Designing a minibinder against L-rhamnose mutarotase

A tryptophan, set in a helix among alanines, a proline and other nonpolar residues, marked the binding site on this L-rhamnose mutarotase from Gammaproteobacteria. All structures here were modelled, so every effect on binding is a prediction rather than a measurement.

Target sequence: MQQHVLMIDLVDDETMIGEYVAWHASGAVPASVISSIRDSGITAMNIYRVANRLAMVIEVTDDFSFKSKAVSDREDPDVVAWEALMARFQRPLPCAEPGEKWVIGELIFNLTATS

Starting binder, 63 residues: RPISREEYSRLFREFAAAAKSLPPKEFPREAREFLRELLARRGGGGEEEGSSSSSSSSFRRYA

Modelled complex:
Amino acid sequence: MQQHVLMIDLVDDETMIGEYVAWHASGAVPASVISSIRDSGITAMNIYRVANRLAMVIEVTDDFSFKSKAVSDREDPDVVAWEALMARFQRPLPCAEPGEKWVIGELIFNLTATS
Amino acid sequence: RPISREEYSRLFREFAAAAKSLPPKEFPREAREFLRELLARRGGGGEEEGSSSSSSSSFRRYA
């Protein structure tokens, strides 16, 4: 089991932020998008917000691959539609590569690195 | 009448496509209205309880 943290910003507008949050209420995300996430090997996903900044914390199986998920996402019309809608709310970080939305955080400290 | 999960996904895809051309000033209102209507039509199982419930624990924002 592995953990990843990913980050992105939202457009810094109170209304846009509120609508993004509303689209993540229970039952608002299309069920097919939820199934796609689980089928990729993501076993937990939590999104946290401070102001317009988001942090997504995921737990994944050992065989999970961001590359494989990106490939399957591009082929899933429900995921493509979801990502397109979410993109209207999001503001890529300045460090993001072209076309990159969520940026993977680098682990720089682990208190229990010897355990 | 309640709509199936498959119809929810289809209507969502149609809205997402249409939303690409919405002007920025109209987009958040249209997205809210569409979401509200879609959730009202969804059948079954979603208990709508405090949307960002885990993130709401950091509520110190803006009050």
């Amino acid at each position: 089991m592995q953990q990843h943290v990913l980050m992105i910003d939202l457009v810094d507008d109170e209304t846009m932020i509120g609508e993004y949050v509303a689209w993540h209420a229970s039952g608002a995300v299309p069920a097919s998008v939820i199934s796609s996430i689980r089928d990729s090997g993501i076993t937990a996903m939590n999104i946290y917000r401070v102001a317009n900044r988001l942090a997504m914390v995921i737990e994944v199986t050992d065989d999970f691959s961001f590359k494989s998920k990106a490939v399957s996402d591009r082929e899933d019309p429900d995921v493509v539609a979801w990502e397109a809608l979410m993109a209207r709310f999001q503001r890529p970080l300045p460090c993001a590569e072209p076309g990159e939305k969520w940026v993977i955080g680098e682990l720089i400290f682990n208190l229990t690195a010897t355990s | 009448r309640p709509i199936s999960r498959e119809e929810y996904s289809r209507l969502f895809r149609e809205f997402a496509a249409a939303a690409k051309s919405l002007p920025p000033k109209e987009f958040p209102r249209e997205a809210r209205e569409f979401l509200r209507e879609l959730l009202a039509r969804r059948g079954g199982g979603g208990e709508e309880e405090g949307s960002s419930s885990s993130s709401s624990s950091s509520f110190r924002r803006y009050a």

The binder laid two helices across the site. Its Phe12, Phe34 and Leu35 gathered around that tryptophan, the target's Trp23, while its Arg13 and Arg32 paired with the target's Asp78 and Glu19. Each round made substitutions in the template, meaning the best binder so far, and was judged against it.

Round 1 made E48S and S57A, and the modelled interaction stayed about the same. Binder positions 48, in a loop, and 57, in the third helix, made no lasting contact with the target before or after. The binder sat somewhat differently, but the template was kept.

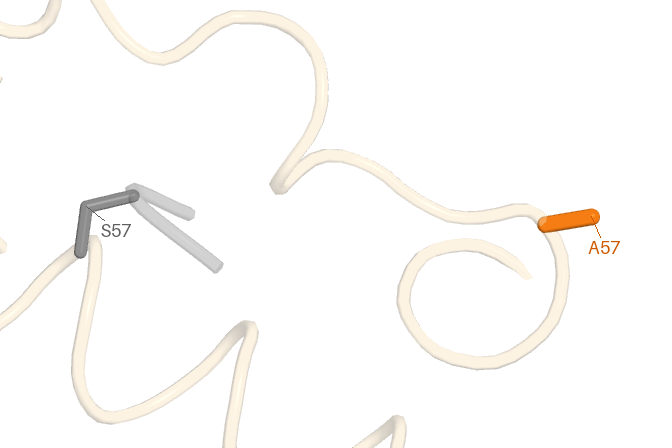
S57A with the old binder overlaid on the new pose and no target residue near enough to draw; close-ups show old side chains in gray, new ones in orange and target residues in blue. Only one of the repeated predictions is pictured each time, with dashes for its possible hydrogen bonds; the text follows the consensus of the predictions, so the two can differ.

Round 2 tried A31W and L35V, which made the modelled interaction far weaker. In the binder's second helix, Ala31 had grazed the target's Glu19, Trp23 and Phe89, and Leu35 had rested against Ala22, Trp23 and Ala28. The variant could not be placed reliably. An indole may have overfilled the alanine's space, though the shorter valine could also have contributed.

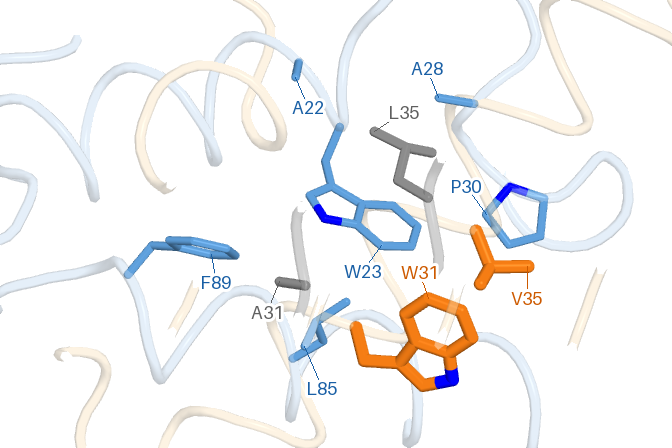
A31W and L35V overlaid on the earlier pose, with target Ala22, Trp23, Ala28 and Phe89.

In round 3, R13Y and R61D greatly weakened the modelled interaction, leaving the binder's position uncertain. Its first-helix Arg13 had lain along the target's Pro77, Asp78 and Ala81, forming a salt bridge to Asp78 that tyrosine cannot make. That loss seemed the likelier cause, since binder Arg61 sat in a loop without persistent target contact.

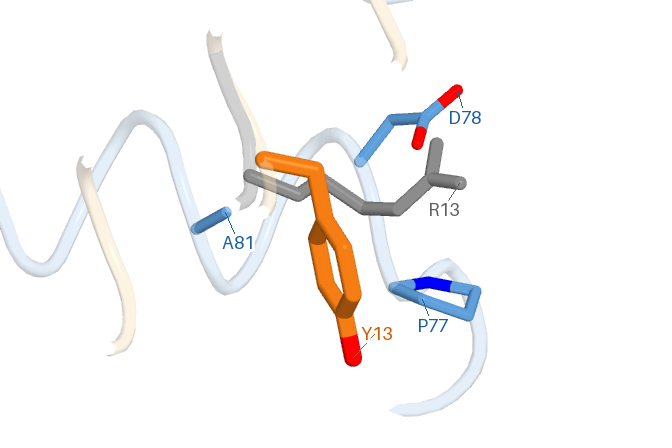
R13Y beside target Pro77, Asp78 and Ala81.

With F12Y and E48L in round 4, the modelled interaction got weaker. Binder Phe12 had nestled among the target's Trp23, Pro30, Ala81, Trp82 and Leu85. In a shifted pose, tyrosine hydrogen-bonded to the Asp78 backbone but lost Trp23 and Leu85, while binder position 48 stayed clear. The hydroxyl probably suited this nonpolar hollow poorly.

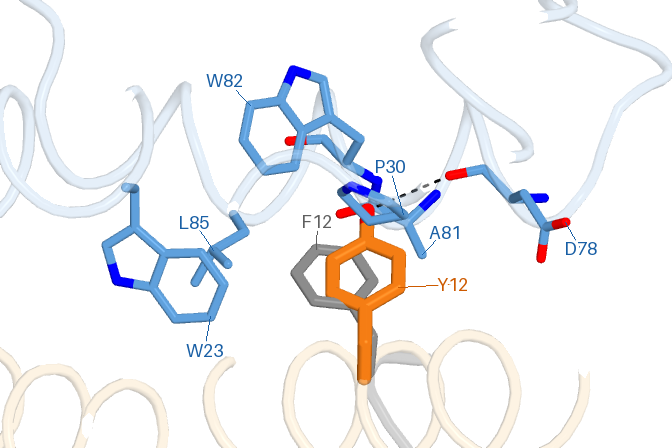
F12Y among target Trp23, Pro30, Asp78, Trp82 and Leu85.

Round 5 paired A16I with L35Y. The modelled interaction was much weaker, and no dependable arrangement emerged. Binder Ala16 had faced the target's Ala81 from the first helix, and Leu35 had fitted beside Trp23. Both replacements added bulk where the surfaces already met, so either might have held them apart.

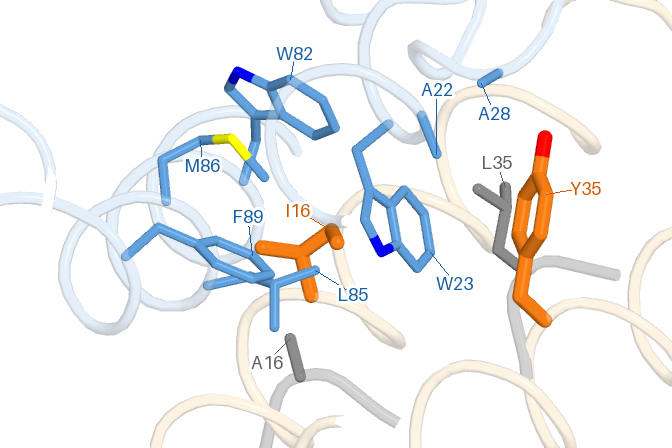
L35Y and A16I overlaid on the earlier pose, with target Ala22, Trp23, Trp82 and Leu85.

R32N and L35F followed in round 6 and sharply weakened the modelled interaction. Short, neutral asparagine could not reproduce the salt bridge from binder Arg32 to target Glu19, and phenylalanine put a rigid ring in the leucine's place. Without a trustworthy pose, the effects could not be separated.

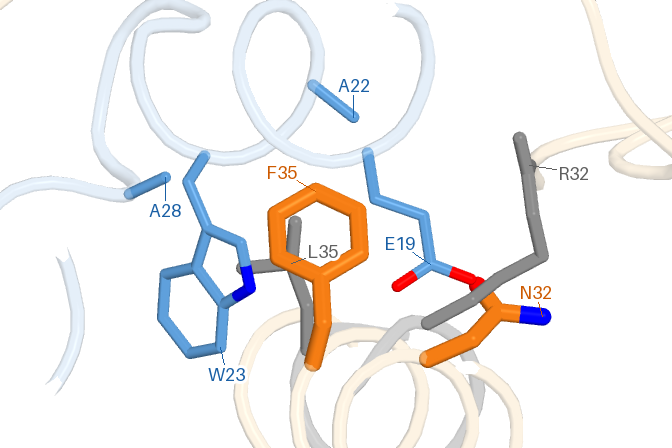
L35F and R32N near target Glu19, Ala22, Trp23 and Ala28.

Round 7 combined R13H with R32N, and the modelled interaction weakened. The binder gave up the arginines that had paired with the target's Asp78 and Glu19, and its placement became doubtful. Shorter, largely uncharged side chains presumably complemented these acids less well. The starting binder remained the template.

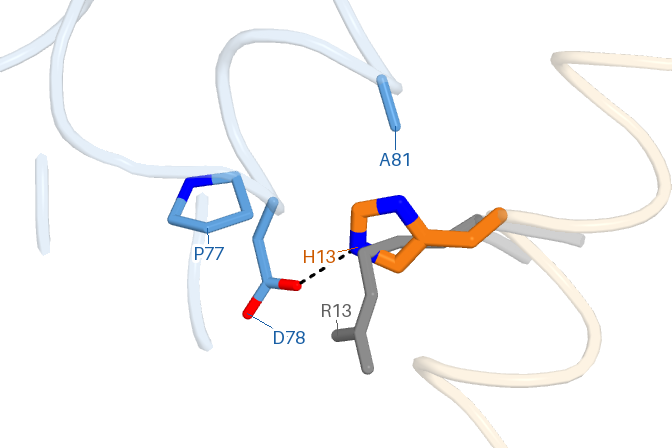
R13H facing target Pro77, Asp78 and Ala81.

Round 8 introduced P24D and P28V, and the modelled interaction got stronger. At the start of the binder's second helix, Pro24 had only brushed the target's Arg88, whereas aspartate formed a salt bridge with it. Binder Val28 kept the proline's contacts with target Thr15 and Met16 and added Glu19. As the binder resettled, its Arg32 gained a backbone hydrogen bond to Glu19 and its Phe27 left Met16. Either substitution might have helped, and the variant became the template.

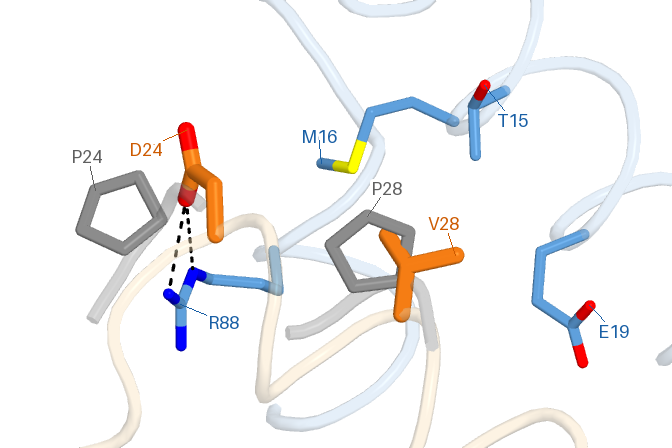
P28V and P24D with target Thr15, Met16, Glu19 and Arg88.

After L22A and A31Y in round 9, the modelled interaction was far weaker, with no credible placement. Leu22, in the loop between the binder's first two helices, had bonded to target Arg88 through its backbone, which alanine could also offer, though its side chain may have supported the loop. Tyrosine, like tryptophan earlier, may have crowded the target's Trp23.

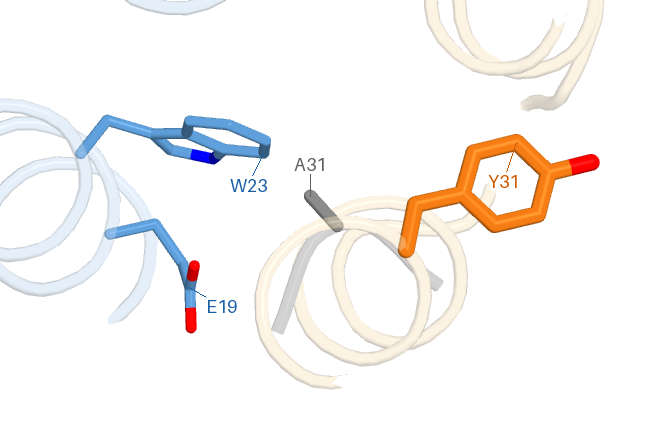
A31Y next to target Glu19 and Trp23.

Round 10 tested D24T and R42S, which left the modelled interaction essentially unchanged. In an altered pose, binder Thr24 merely skimmed the target's Met16 and Arg88, and Ser42 lacked the arginine's hydrogen bond to the target's Gly27 backbone. Neither that bond nor the Arg88 salt bridge therefore appeared essential. The template stood.

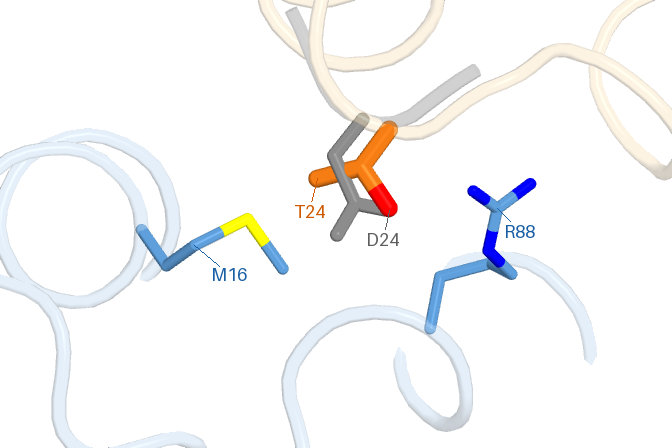
D24T near target Met16 and Arg88.

In round 11, F12L and R42Q strengthened the modelled interaction. Binder Leu12 kept the target's Trp23, Pro30 and Trp82 but let go of Ala81 and Leu85. Binder Gln42 preserved the hydrogen bond to Gly27 and also leaned against that residue. A smaller nonpolar side chain at 12 may have allowed closer seating, as binder Ala31 now met Trp23 firmly, but neither substitution was tested alone. Both entered the template.

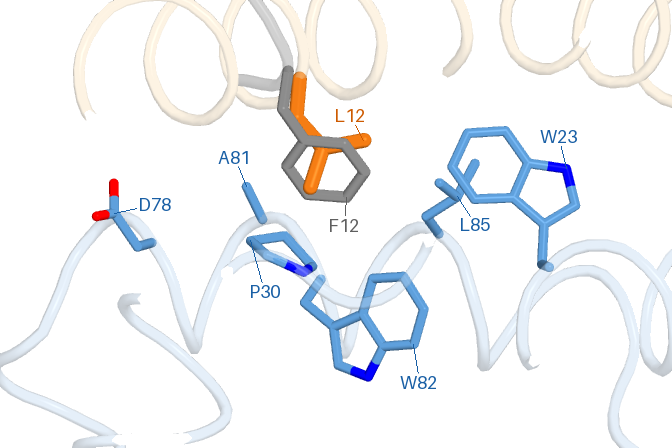
F12L among target Trp23, Pro30, Ala81, Trp82 and Leu85.

Round 12 brought R5M, L12K and D24N together, and the modelled interaction became much weaker. No reliable pose was found. Binder Arg5 had touched the target's Ala31, and Asp24 had paired with Arg88. The main suspect was Lys12, whose charge would be costly to bury between the target's Trp23 and Trp82.

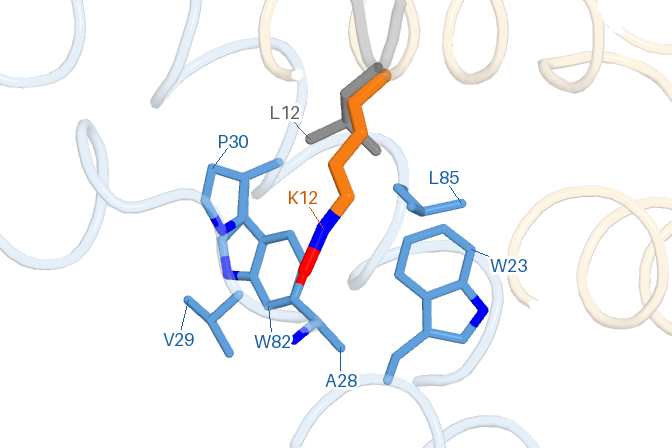
L12K surrounded by target Trp23, Pro30, Trp82 and Leu85.

F15V and L22A, in round 13, weakened the modelled interaction severely and left the pose unresolved. Binder Phe15 had covered the target's Leu85, which valine might not reach. Binder Ala22 had now featured in two large losses, hinting that the loop beside target Arg88 needed a larger side chain.

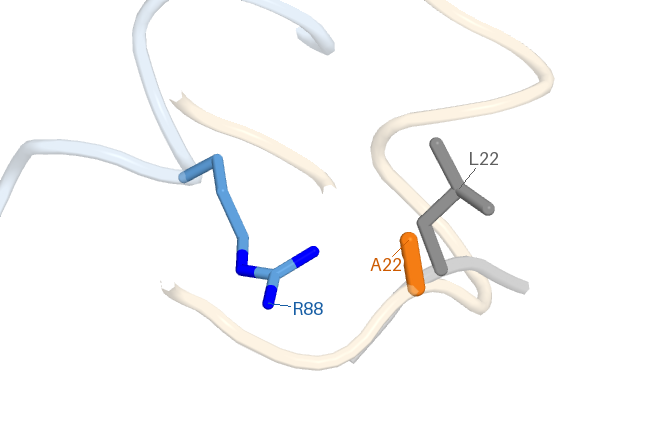
L22A beside target Arg88.

Round 14 made S9T, L22M and L35V, giving a weaker modelled interaction. Binder Ser9 had hydrogen-bonded to target Ser32, whereas threonine lay against Asp78. Binder Met22 retained the backbone bond to Arg88, and Val35 kept Ala22 and Trp23 but lost Ala28. The binder also gained Trp23 contacts through Phe15 and Ala31, and a salt bridge from Arg36 to Glu19, while its Arg32 lost the backbone bond to Glu19. These mixed changes did not clearly explain the decline, and the template was retained.

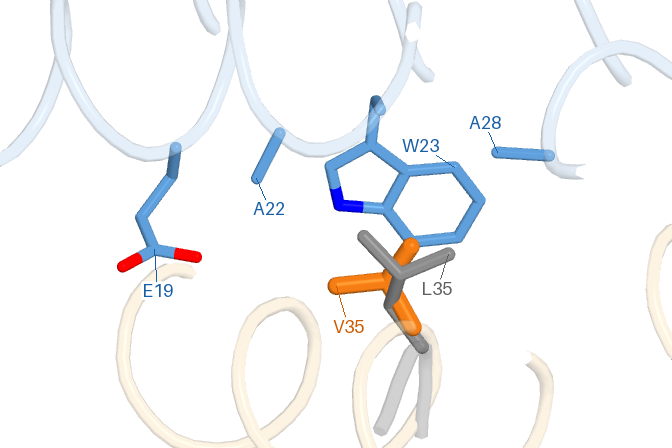
L35V with target Glu19, Ala22, Trp23 and Ala28.

With R5K and R32K in round 15, the modelled interaction held roughly steady. Binder Lys5 touched the target's Ser32 as well as Ala31. Binder Lys32 still lay against Glu19 but without the salt bridge or backbone bond, suggesting that a long, positive side chain was enough there. Neither was adopted.

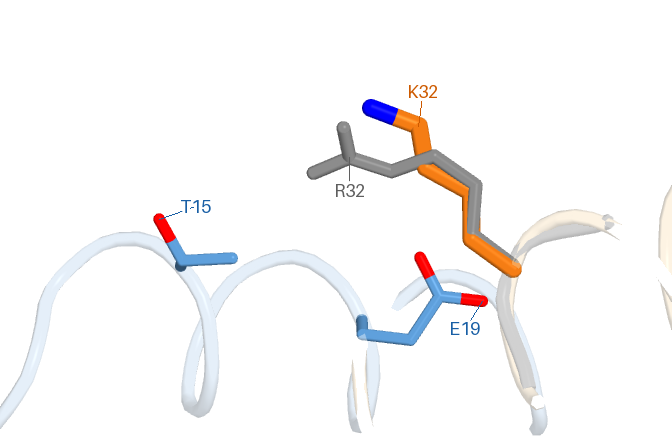
R32K near target Thr15 and Glu19.

Round 16 applied I3L, P23S and L39R, and the modelled interaction grew stronger. Binder position 3 stayed off the target. Loop residue Pro23 had scarcely reached target Arg88, but serine added a backbone hydrogen bond to it, perhaps by freeing the loop. Binder Arg39 only grazed the target's Ala22 and Ala25, where leucine had contacted Ala28. The binder shifted, its Phe15 meeting Trp23, its Ala31 backbone bonding to Trp23, and its Leu35 leaving Ala28. All three substitutions were carried forward, their separate contributions unknown.

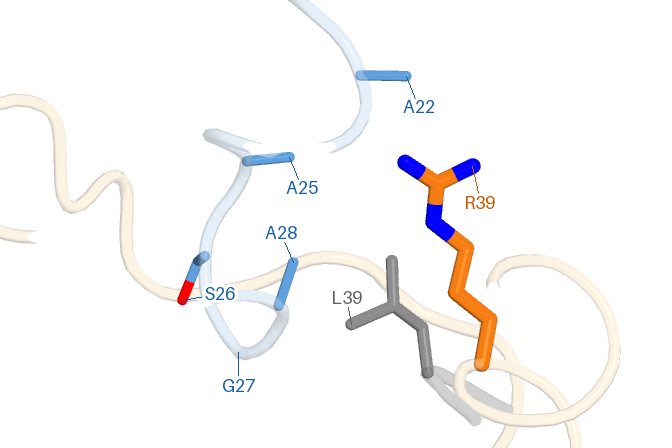
L39R near target Ala22, Ala25, Gly27 and Ala28.

That variant was the best overall, with a confidently modelled interface and a predicted interaction far stronger than at the start. It carried I3L, F12L, P23S, P24D, P28V, L39R and R42Q.

Final binder: RPLSREEYSRLLREFAAAAKSLSDKEFVREAREFLRELRARQGGGGEEEGSSSSSSSSFRRYA

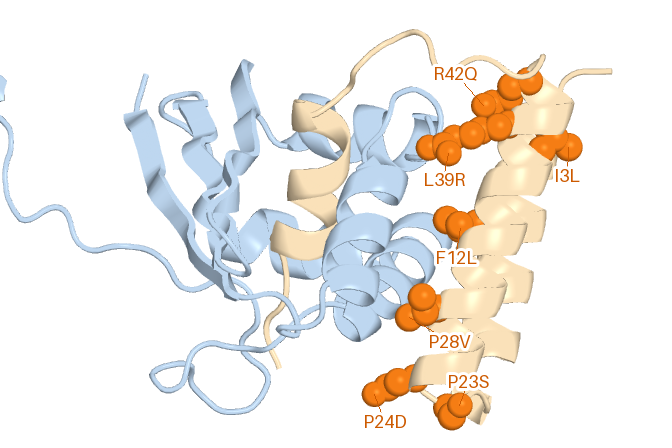
The final complex, with the target pale blue, the binder pale orange and side chains that differ from the start as orange spheres.

The predictions favored a snug nonpolar surface around the target's Trp23 and Leu85, supplied by binder Leu12, Phe15, Phe27, Phe34 and Leu35, with small alanines at 16 and 31. At the edges, they favored long, positive side chains at binder positions 13 and 32, facing the target's Asp78 and Glu19. The target's Arg88 was best met by backbone bonds from binder residues 19, 22 and 23, while the salt bridge from Asp24 appeared optional.

Although substitutions were always tested in combination, the predictions argued against a hydroxyl or charge at binder position 12, added bulk at 16 or 31, shrinking 15 or 22, replacing Leu35 with valine or an aromatic ring, and removing the positive charge at 13 or 32.